An antibody against this site has to cover a largely nonpolar helical surface while also satisfying an aspartate and a serine beside it, groups that are costly to bury without partners. The target is a carrier domain-containing protein from Streptomyces. All structures and binding changes described here are computational predictions, not observations.

Target sequence: MTAGPRAGELTEPYERRIAEIWTAALGVPVTTAGHDFFAGGGDSFQAALATAQVRREWGLEITVQLLIDHPVVGDFADRVAQFVEEQ

Starting antibody Fv: VH: EVQLVQSGAEVKKPGSSVKVSCKASGGNFEYSAISWVRQAPGQGLEWMGGILVILDMTNYAQKFQGRVTITADESTSTAYMELSSLRSEDTAVYYCARRPARPSDSGAGAISWGQGTLVTVSS VL: NFMLTQPHSVSESPGKTVTISCTRSSGSISDGTYYWYQQRPGSAPTTVIYRDSNRPSGVPDRFSGSIDSSSNSASLTISGLKTEDEADYYCQSLEKTTSYGVFGGGTKLTVL

Structure prediction before any mutation:
Amino acid sequence: MTAGPRAGELTEPYERRIAEIWTAALGVPVTTAGHDFFAGGGDSFQAALATAQVRREWGLEITVQLLIDHPVVGDFADRVAQFVEEQ
Amino acid sequence: EVQLVQSGAEVKKPGSSVKVSCKASGGNFEYSAISWVRQAPGQGLEWMGGILVILDMTNYAQKFQGRVTITADESTSTAYMELSSLRSEDTAVYYCARRPARPSDSGAGAISWGQGTLVTVSS
Amino acid sequence: NFMLTQPHSVSESPGKTVTISCTRSSGSISDGTYYWYQQRPGSAPTTVIYRDSNRPSGVPDRFSGSIDSSSNSASLTISGLKTEDEADYYCQSLEKTTSYGVFGGGTKLTVL
Repeated sequence: MTAGPRAGELTEPYERRIAEIWTAALGVPVTTAGHDFFAGGGDSFQAALATAQVRREWGLEITVQLLIDHPVVGDFADRVAQFVEEQ
Repeated sequence: EVQLVQSGAEVKKPGSSVKVSCKASGGNFEYSAISWVRQAPGQGLEWMGGILVILDMTNYAQKFQGRVTITADESTSTAYMELSSLRSEDTAVYYCARRPARPSDSGAGAISWGQGTLVTVSS
Repeated sequence: NFMLTQPHSVSESPGKTVTISCTRSSGSISDGTYYWYQQRPGSAPTTVIYRDSNRPSGVPDRFSGSIDSSSNSASLTISGLKTEDEADYYCQSLEKTTSYGVFGGGTKLTVL
């Protein structure tokens, strides 16, 4: 059963860039908006790497908890976009 | 290959504190998860806590919460574990262990171990 | 939270195969990633299996690791036993979402 609110192509600019960041942290391709960081074999240490890069990329004060709470790349990207736009 | 070298053995009195160092050479220290593990005489390995260096993010075993502090200094590639309010049952060999953060970073993602630091707590 | 249970001791003859189990008491085995360490008397542990089934450089291929979801356990298998394999063996879970480390109680392997 699909758990995430998103599936399908990476269509949003934040989705595409975050998929690249996640790919680098995980060492496996993130190619769909429905990709789950942890179900795909990721752990919290790799999540910390991805979070650190997101913080640097957009100047955000997020913690690894954001990724743990939103492990589907599309959902995570929406949250990041919201934070960036609220700056 | 990452090598971990720990500070030397210590003899401490009950109620005092000990701070053990763990210097890493090789690899990228920023991309490290450093764990502290102890072994009382004749006993098994016991996880105390760890630090994800890149975010300075710590986690501690419930048994040690409030008594243990783990820190890292990127400029010297050194992690520290400080255990306070020492008791005789804290007598153990203390190990640091390093896991690389990335699957692609260091050879195969294996954990490296320090040589151990004996801490003896006696009157 | 949970415990990892290992047999206290196992023994087997040279040339034979031994399997050391590491059973998770609650939650799913897939909540963690599993590591196996060898420790000889007076020495620091060394890693023989990382991330469930991978061998570090220099560890012989007769050491293997596996996960069994139906028994909620991780296992270390050593084939072609040699006398130098006599040691204590520990499993550890590194929890995927918390980074919490949990050790099993250890297993003394005797090679007769």

Numbering is sequential along each chain, and binder residues are marked VH or VL. At the start, the VH loops cover target F45, A48, L49, T51, A52 and V64, and VH R99 forms a salt bridge with target D43. CDR-L3 meets target F38 and S44. Each candidate is built on and compared with the reference, the best design so far.

## Candidate 1

How does VH Y31V + VH S32I fare against the reference? It is predicted to fare far worse.

In CDR-H1, VH Y31 rests on target L49, while VH S32 grazes target F45. The candidate cannot be placed reliably, so its contacts are unknown and neither substitution can be singled out.

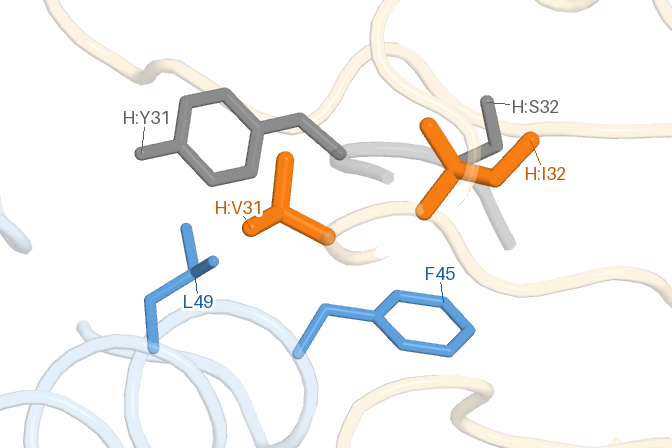
VH Y31V + VH S32I near target F45 and L49, with old side chains gray, new ones orange and target residues blue. Here and below, any dashes link polar atoms that lie close in one sampled model; the discussion ignores those that don't recur across predictions.

## Candidate 2

Does VH E30R bring about stronger binding? No, predicted binding weakens greatly.

VH E30 in CDR-H1 has no steady target contact, and no dependable complex emerges with arginine. Reversing the charge may create repulsion with nearby target R56.

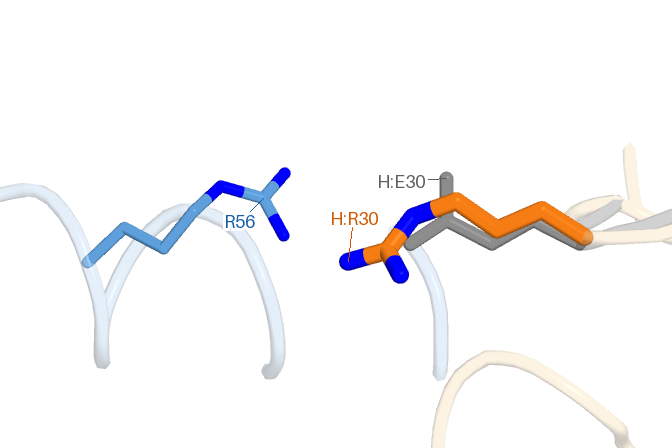
VH E30R, overlaid on the reference pose, with target R56.

## Candidate 3

Would VH L52V + VH R102V bind better or worse? Far worse than the reference, the model predicts.

VH L52 lies against target F45, and VH R102 skims target L49. The new arrangement is uncertain. The shorter valines may fail to reach the helix, but their effects cannot be separated.

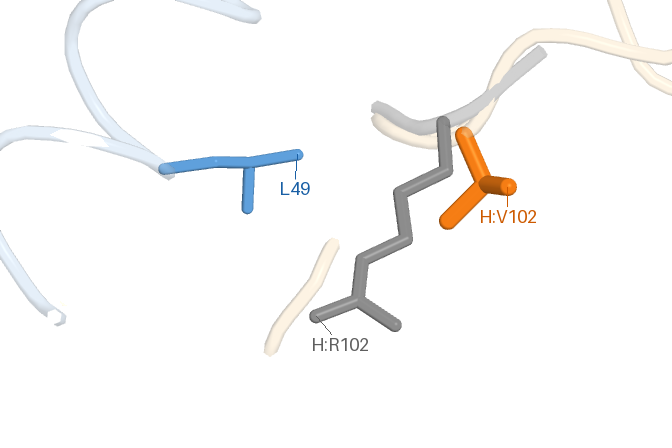
VH R102V, overlaid on the reference pose, with target L49.

## Candidate 4

How does VL D31G compare with the reference? It is predicted to fare worse.

VL D31 in CDR-L1 makes no lasting target contact, and the candidate's placement is unresolved, so contacts do not explain the loss. Glycine might loosen the loop.

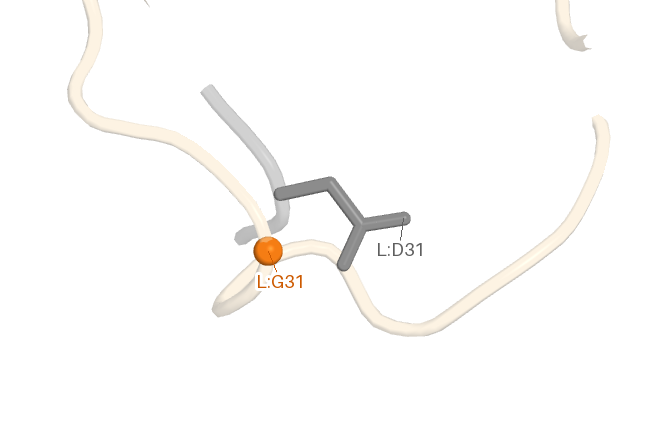
VL D31G, with no target residue close enough to draw.

## Candidate 5

Does VH A33G strengthen binding? No, predicted binding roughly matches the reference, which stays in place.

The methyl group of VH A33 sits against target F45, whereas glycine only brushes the ring. VL S99 also loses its backbone hydrogen bond to target S44. These losses appear to cost little.

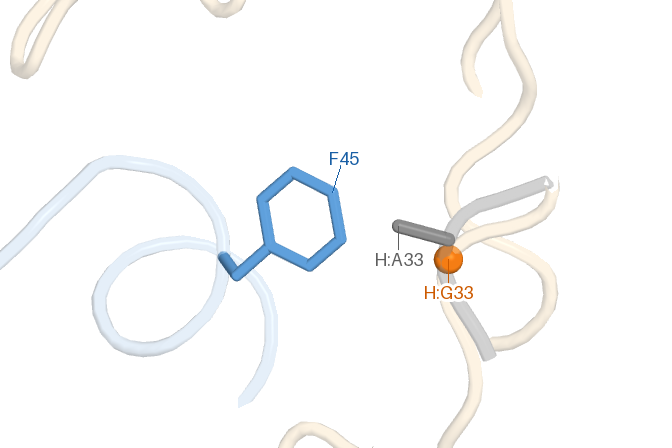
VH A33G beside target F45.

## Candidate 6

Would VH S32R + VH I54V bind better or worse? The prediction is far worse.

VH S32 lies at the edge of target F45, and VH I54 covers target A48 and L49. No trustworthy complex results. Arginine could crowd CDR-H1, though this pair does not isolate its effect.

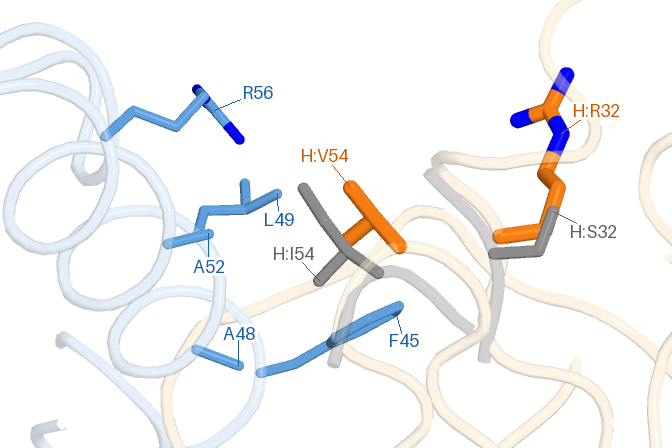
VH S32R + VH I54V, overlaid on the reference pose, with target F45, A48, L49, A52 and R56.

## Candidate 7

How does VL T98H fare? Far worse than the reference, as modelled.

VL T98 in CDR-L3 makes only glancing contact with target S44, and the histidine's contacts cannot be established. A rigid ring may fit poorly between loop neighbours that hydrogen-bond to that serine.

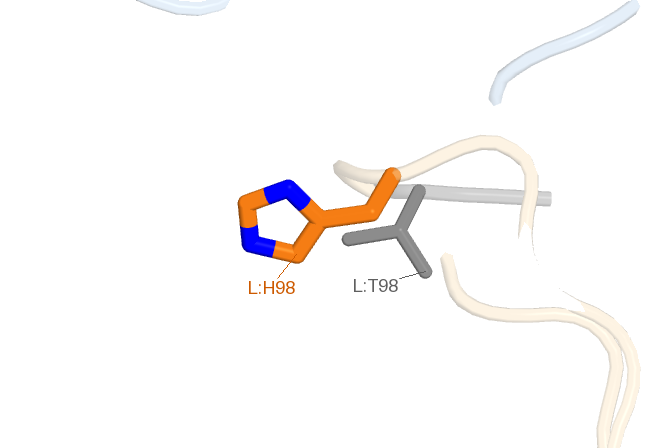
VL T98H, with no target residue near enough to show.

## Candidate 8

Does VH I54F give stronger binding? No, computed binding weakens sharply.

VH I54 in CDR-H2 nestles against target A48 and L49, while the candidate has no clear bound position. Phenylalanine is also nonpolar, so its size or shape is the likelier problem against this helix.

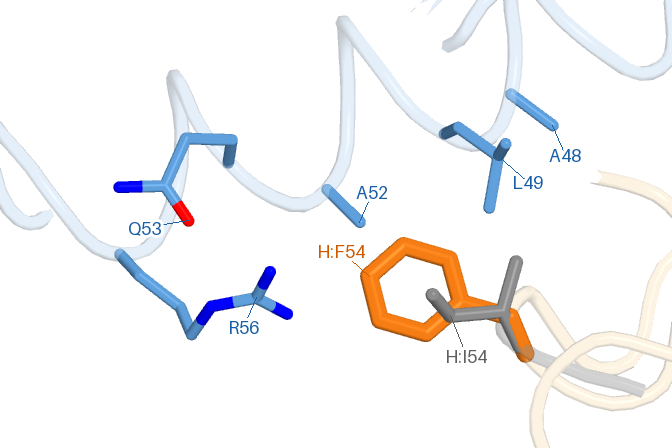
VH I54F, overlaid on the reference pose, with target A48, L49, A52, Q53 and R56.

## Candidate 9

Would VH Y31P bind better or worse? It is expected to bind worse than the reference.

The ring that leans on target L49 is removed, and the new contacts are uncertain. Proline also restricts the backbone and lacks an amide hydrogen, which could distort CDR-H1.

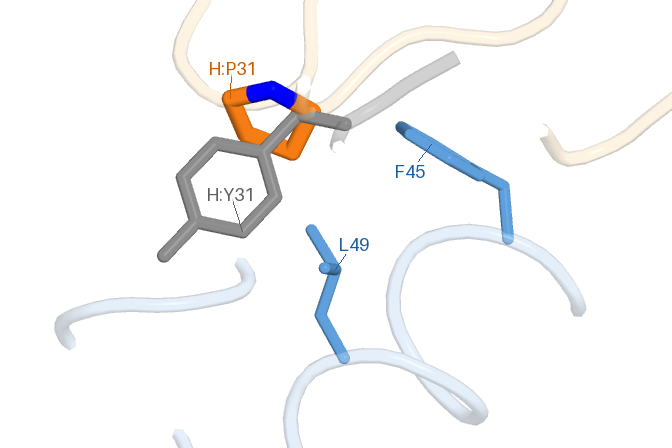
VH Y31P near target F45 and L49.

## Candidate 10

How does VL K96H + VL T98S compare with the reference? Its predicted binding is worse.

VL K96 holds target S44 through backbone hydrogen bonding, with VL T98 just touching the same residue. The candidate yields no reliable arrangement. Either substitution might shift the loop, since even backbone bonds depend on the shape that side chains support.

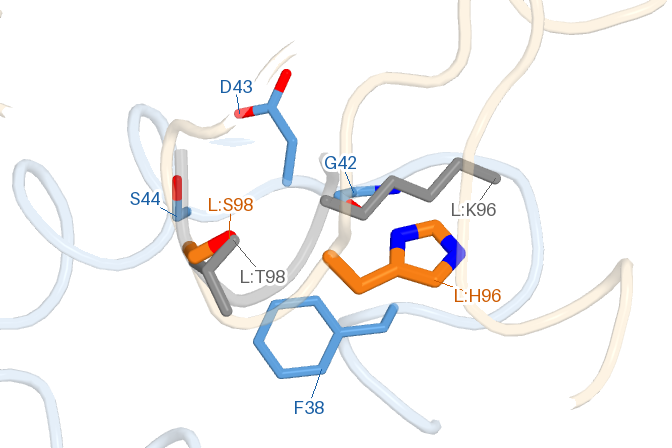
VL K96H + VL T98S with target F38, G42, D43 and S44.

## Candidate 11

Does VL T97Q bring about stronger binding? No, modelled binding weakens.

VL T97 presses against target F38, and where glutamine would sit is unclear. Compact threonine, with its methyl group, may suit the aromatic ring better than a long, flexible polar side chain.

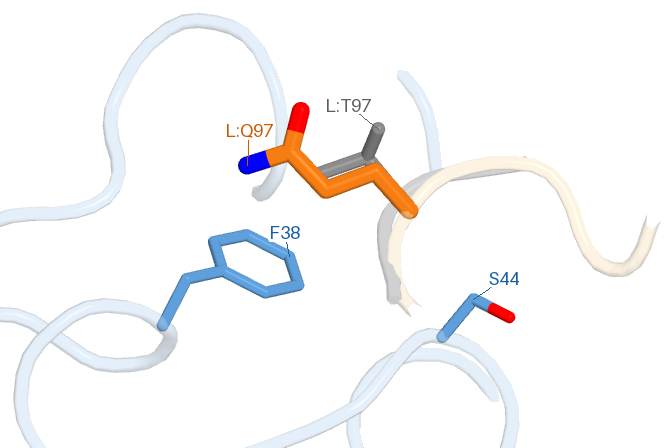
VL T97Q with target F38 and S44.

## Candidate 12

Would VH L52I bind better or worse? Better, by prediction, and it becomes the reference.

Both isomers contact target F45 from CDR-H2, while neighbouring VH I54 loses its contact with target A48. The contacts alone do not explain the gain. Branching closer to the backbone may improve the fit or steady the loop.

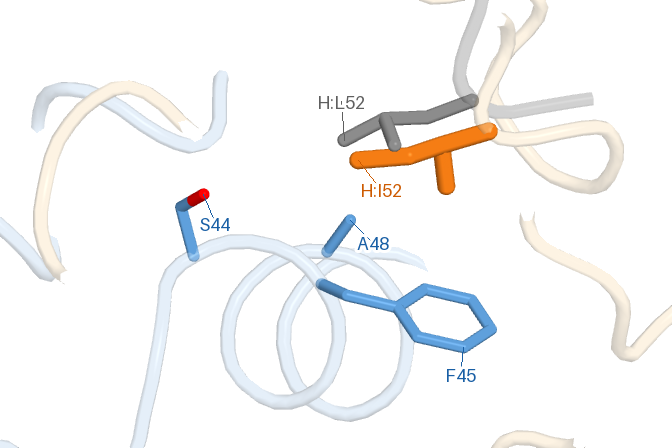
VH L52I with target S44, F45 and A48.

## Candidate 13

How does VH E30R fare with VH I52 in place? It is predicted to fare far worse than the reference.

Again VH E30 has no persistent partner, and the arginine version cannot be positioned with confidence. The repeated loss is consistent with an unfavourable positive charge near target R56.

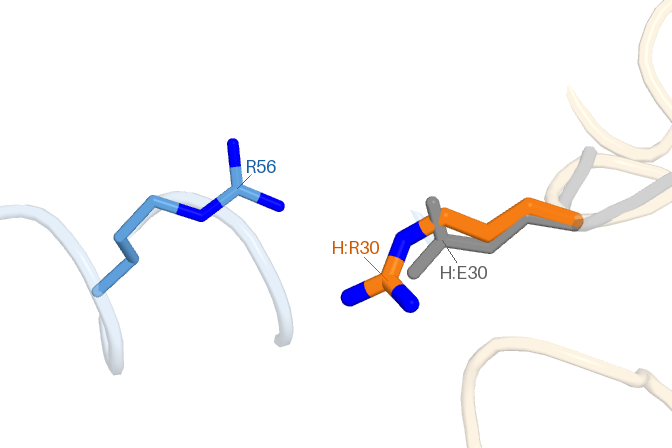
VH E30R, superimposed on the reference pose, with target R56.

## Candidate 14

Does VH I54V strengthen binding? Yes, stronger binding is predicted, and it joins VH L52I in the reference.

VH I54 now touches target L49 and A52, whereas valine keeps only the alanine contact. A smaller side chain may let CDR-H2 settle more comfortably, which fits the loss with phenylalanine. This also casts suspicion on VH S32R in candidate 6, although that design lacks VH L52I.

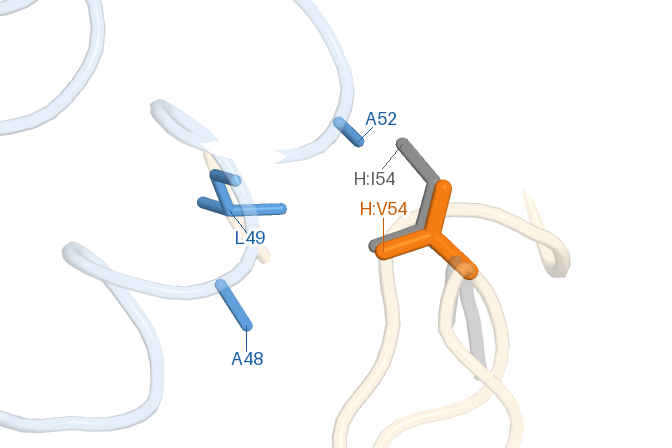
VH I54V with target A48, L49 and A52.

## Candidate 15

Would VH A33F bind better or worse? Neither: predicted binding is about the same, and alanine stays.

Both residues lie against target F45. Since glycine also makes little difference, side-chain size at this position seems to matter little.

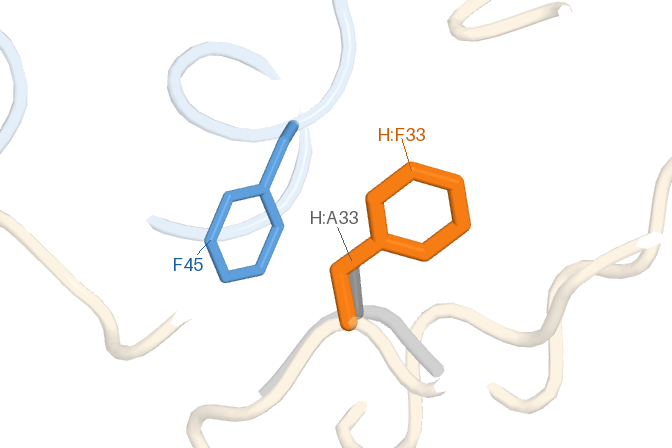
VH A33F beside target F45.

## Candidate 16

How does VH A101V + VL S99Y fare against the reference? Far worse, according to the model.

VH A101 in CDR-H3 abuts target L49, and VL S99 hydrogen-bonds to target S44. The candidate's contacts are unresolved. Both substitutions add bulk at the interface, so either could cause crowding.

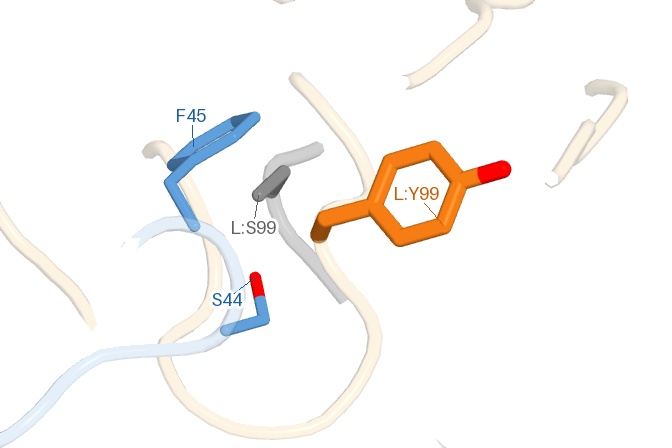
VL S99Y with target S44 and F45.

## Candidate 17

Does VH Y31E + VL T98Q bring about stronger binding? Yes, predicted binding strengthens, and both substitutions are kept.

VH E31 preserves the contact with target L49, presumably through its methylene groups, and its charge may complement nearby target R56. VL Q98 makes a backbone hydrogen bond to target S44, which threonine only grazes, while VL S99 loses its own backbone bond to that serine. Neither substitution can be credited alone.

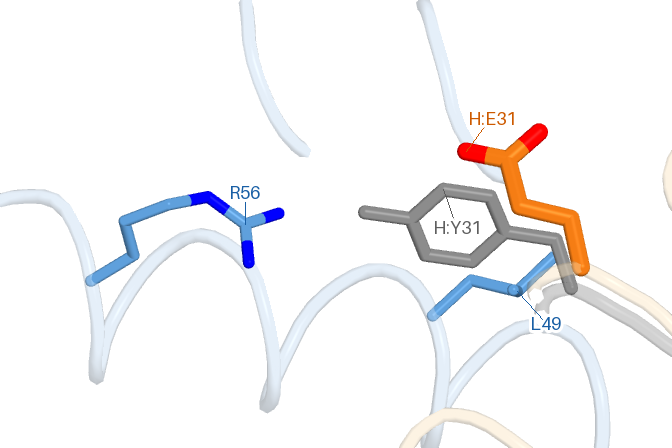
VH Y31E with target L49 and R56.

## What this target wants from a binder

The best design combines VH Y31E + VH L52I + VH I54V + VL T98Q. It is predicted to bind far better than the start, and its interface is modelled with confidence.

Final sequence: VH: EVQLVQSGAEVKKPGSSVKVSCKASGGNFEESAISWVRQAPGQGLEWMGGIIVVLDMTNYAQKFQGRVTITADESTSTAYMELSSLRSEDTAVYYCARRPARPSDSGAGAISWGQGTLVTVSS VL: NFMLTQPHSVSESPGKTVTISCTRSSGSISDGTYYWYQQRPGSAPTTVIYRDSNRPSGVPDRFSGSIDSSSNSASLTISGLKTEDEADYYCQSLEKTQSYGVFGGGTKLTVL

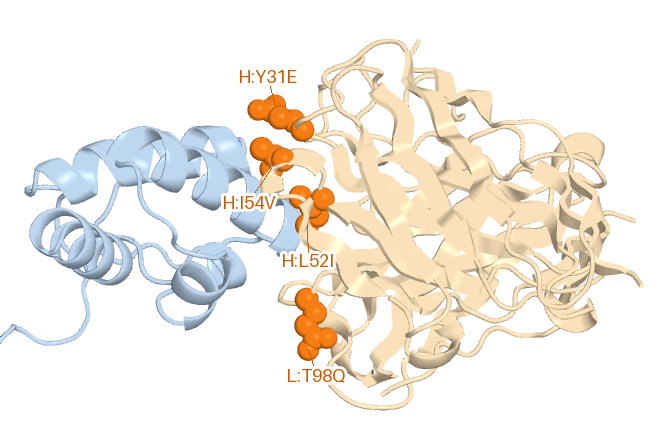
The whole final complex, with the target pale blue, the binder pale orange and side chains that differ from the start as orange spheres.

The predictions favour aliphatic side chains in CDR-H2 against the nonpolar helical surface: VH I52 on target F45 and A48, the smaller VH V54 on target A52, VH L55 across target A48, T51 and A52, and VH M57 on target V64. In CDR-H1, VH E31 meets target L49, and VH A33 occupies a tolerant position against target F45.

Polar contacts complete the modelled interface. VH R99 pairs with target D43 while leaning on target F45, and VH R102 hydrogen-bonds to the backbone of target A24. VL K96 touches target D43 and, like VL Q98, makes a backbone hydrogen bond to target S44, while compact VL T97 covers target F38. VH L55, M57 and R99 are never varied, so their value is inferred from contacts alone.

The predictions argue against arginine at VH 30, proline at VH 31, phenylalanine at VH 54, glycine at VL 31, glutamine at VL 97 and histidine at VL 98. Extra bulk at VH 32, VH 101 or VL 99 is also suspect, as is valine at VH 31, 52 or 102, though these appear only in paired substitutions. Overall, the model favours small adjustments of nonpolar shape, an acidic CDR-H1 near target R56, and a CDR-L3 backbone that stays engaged with target S44.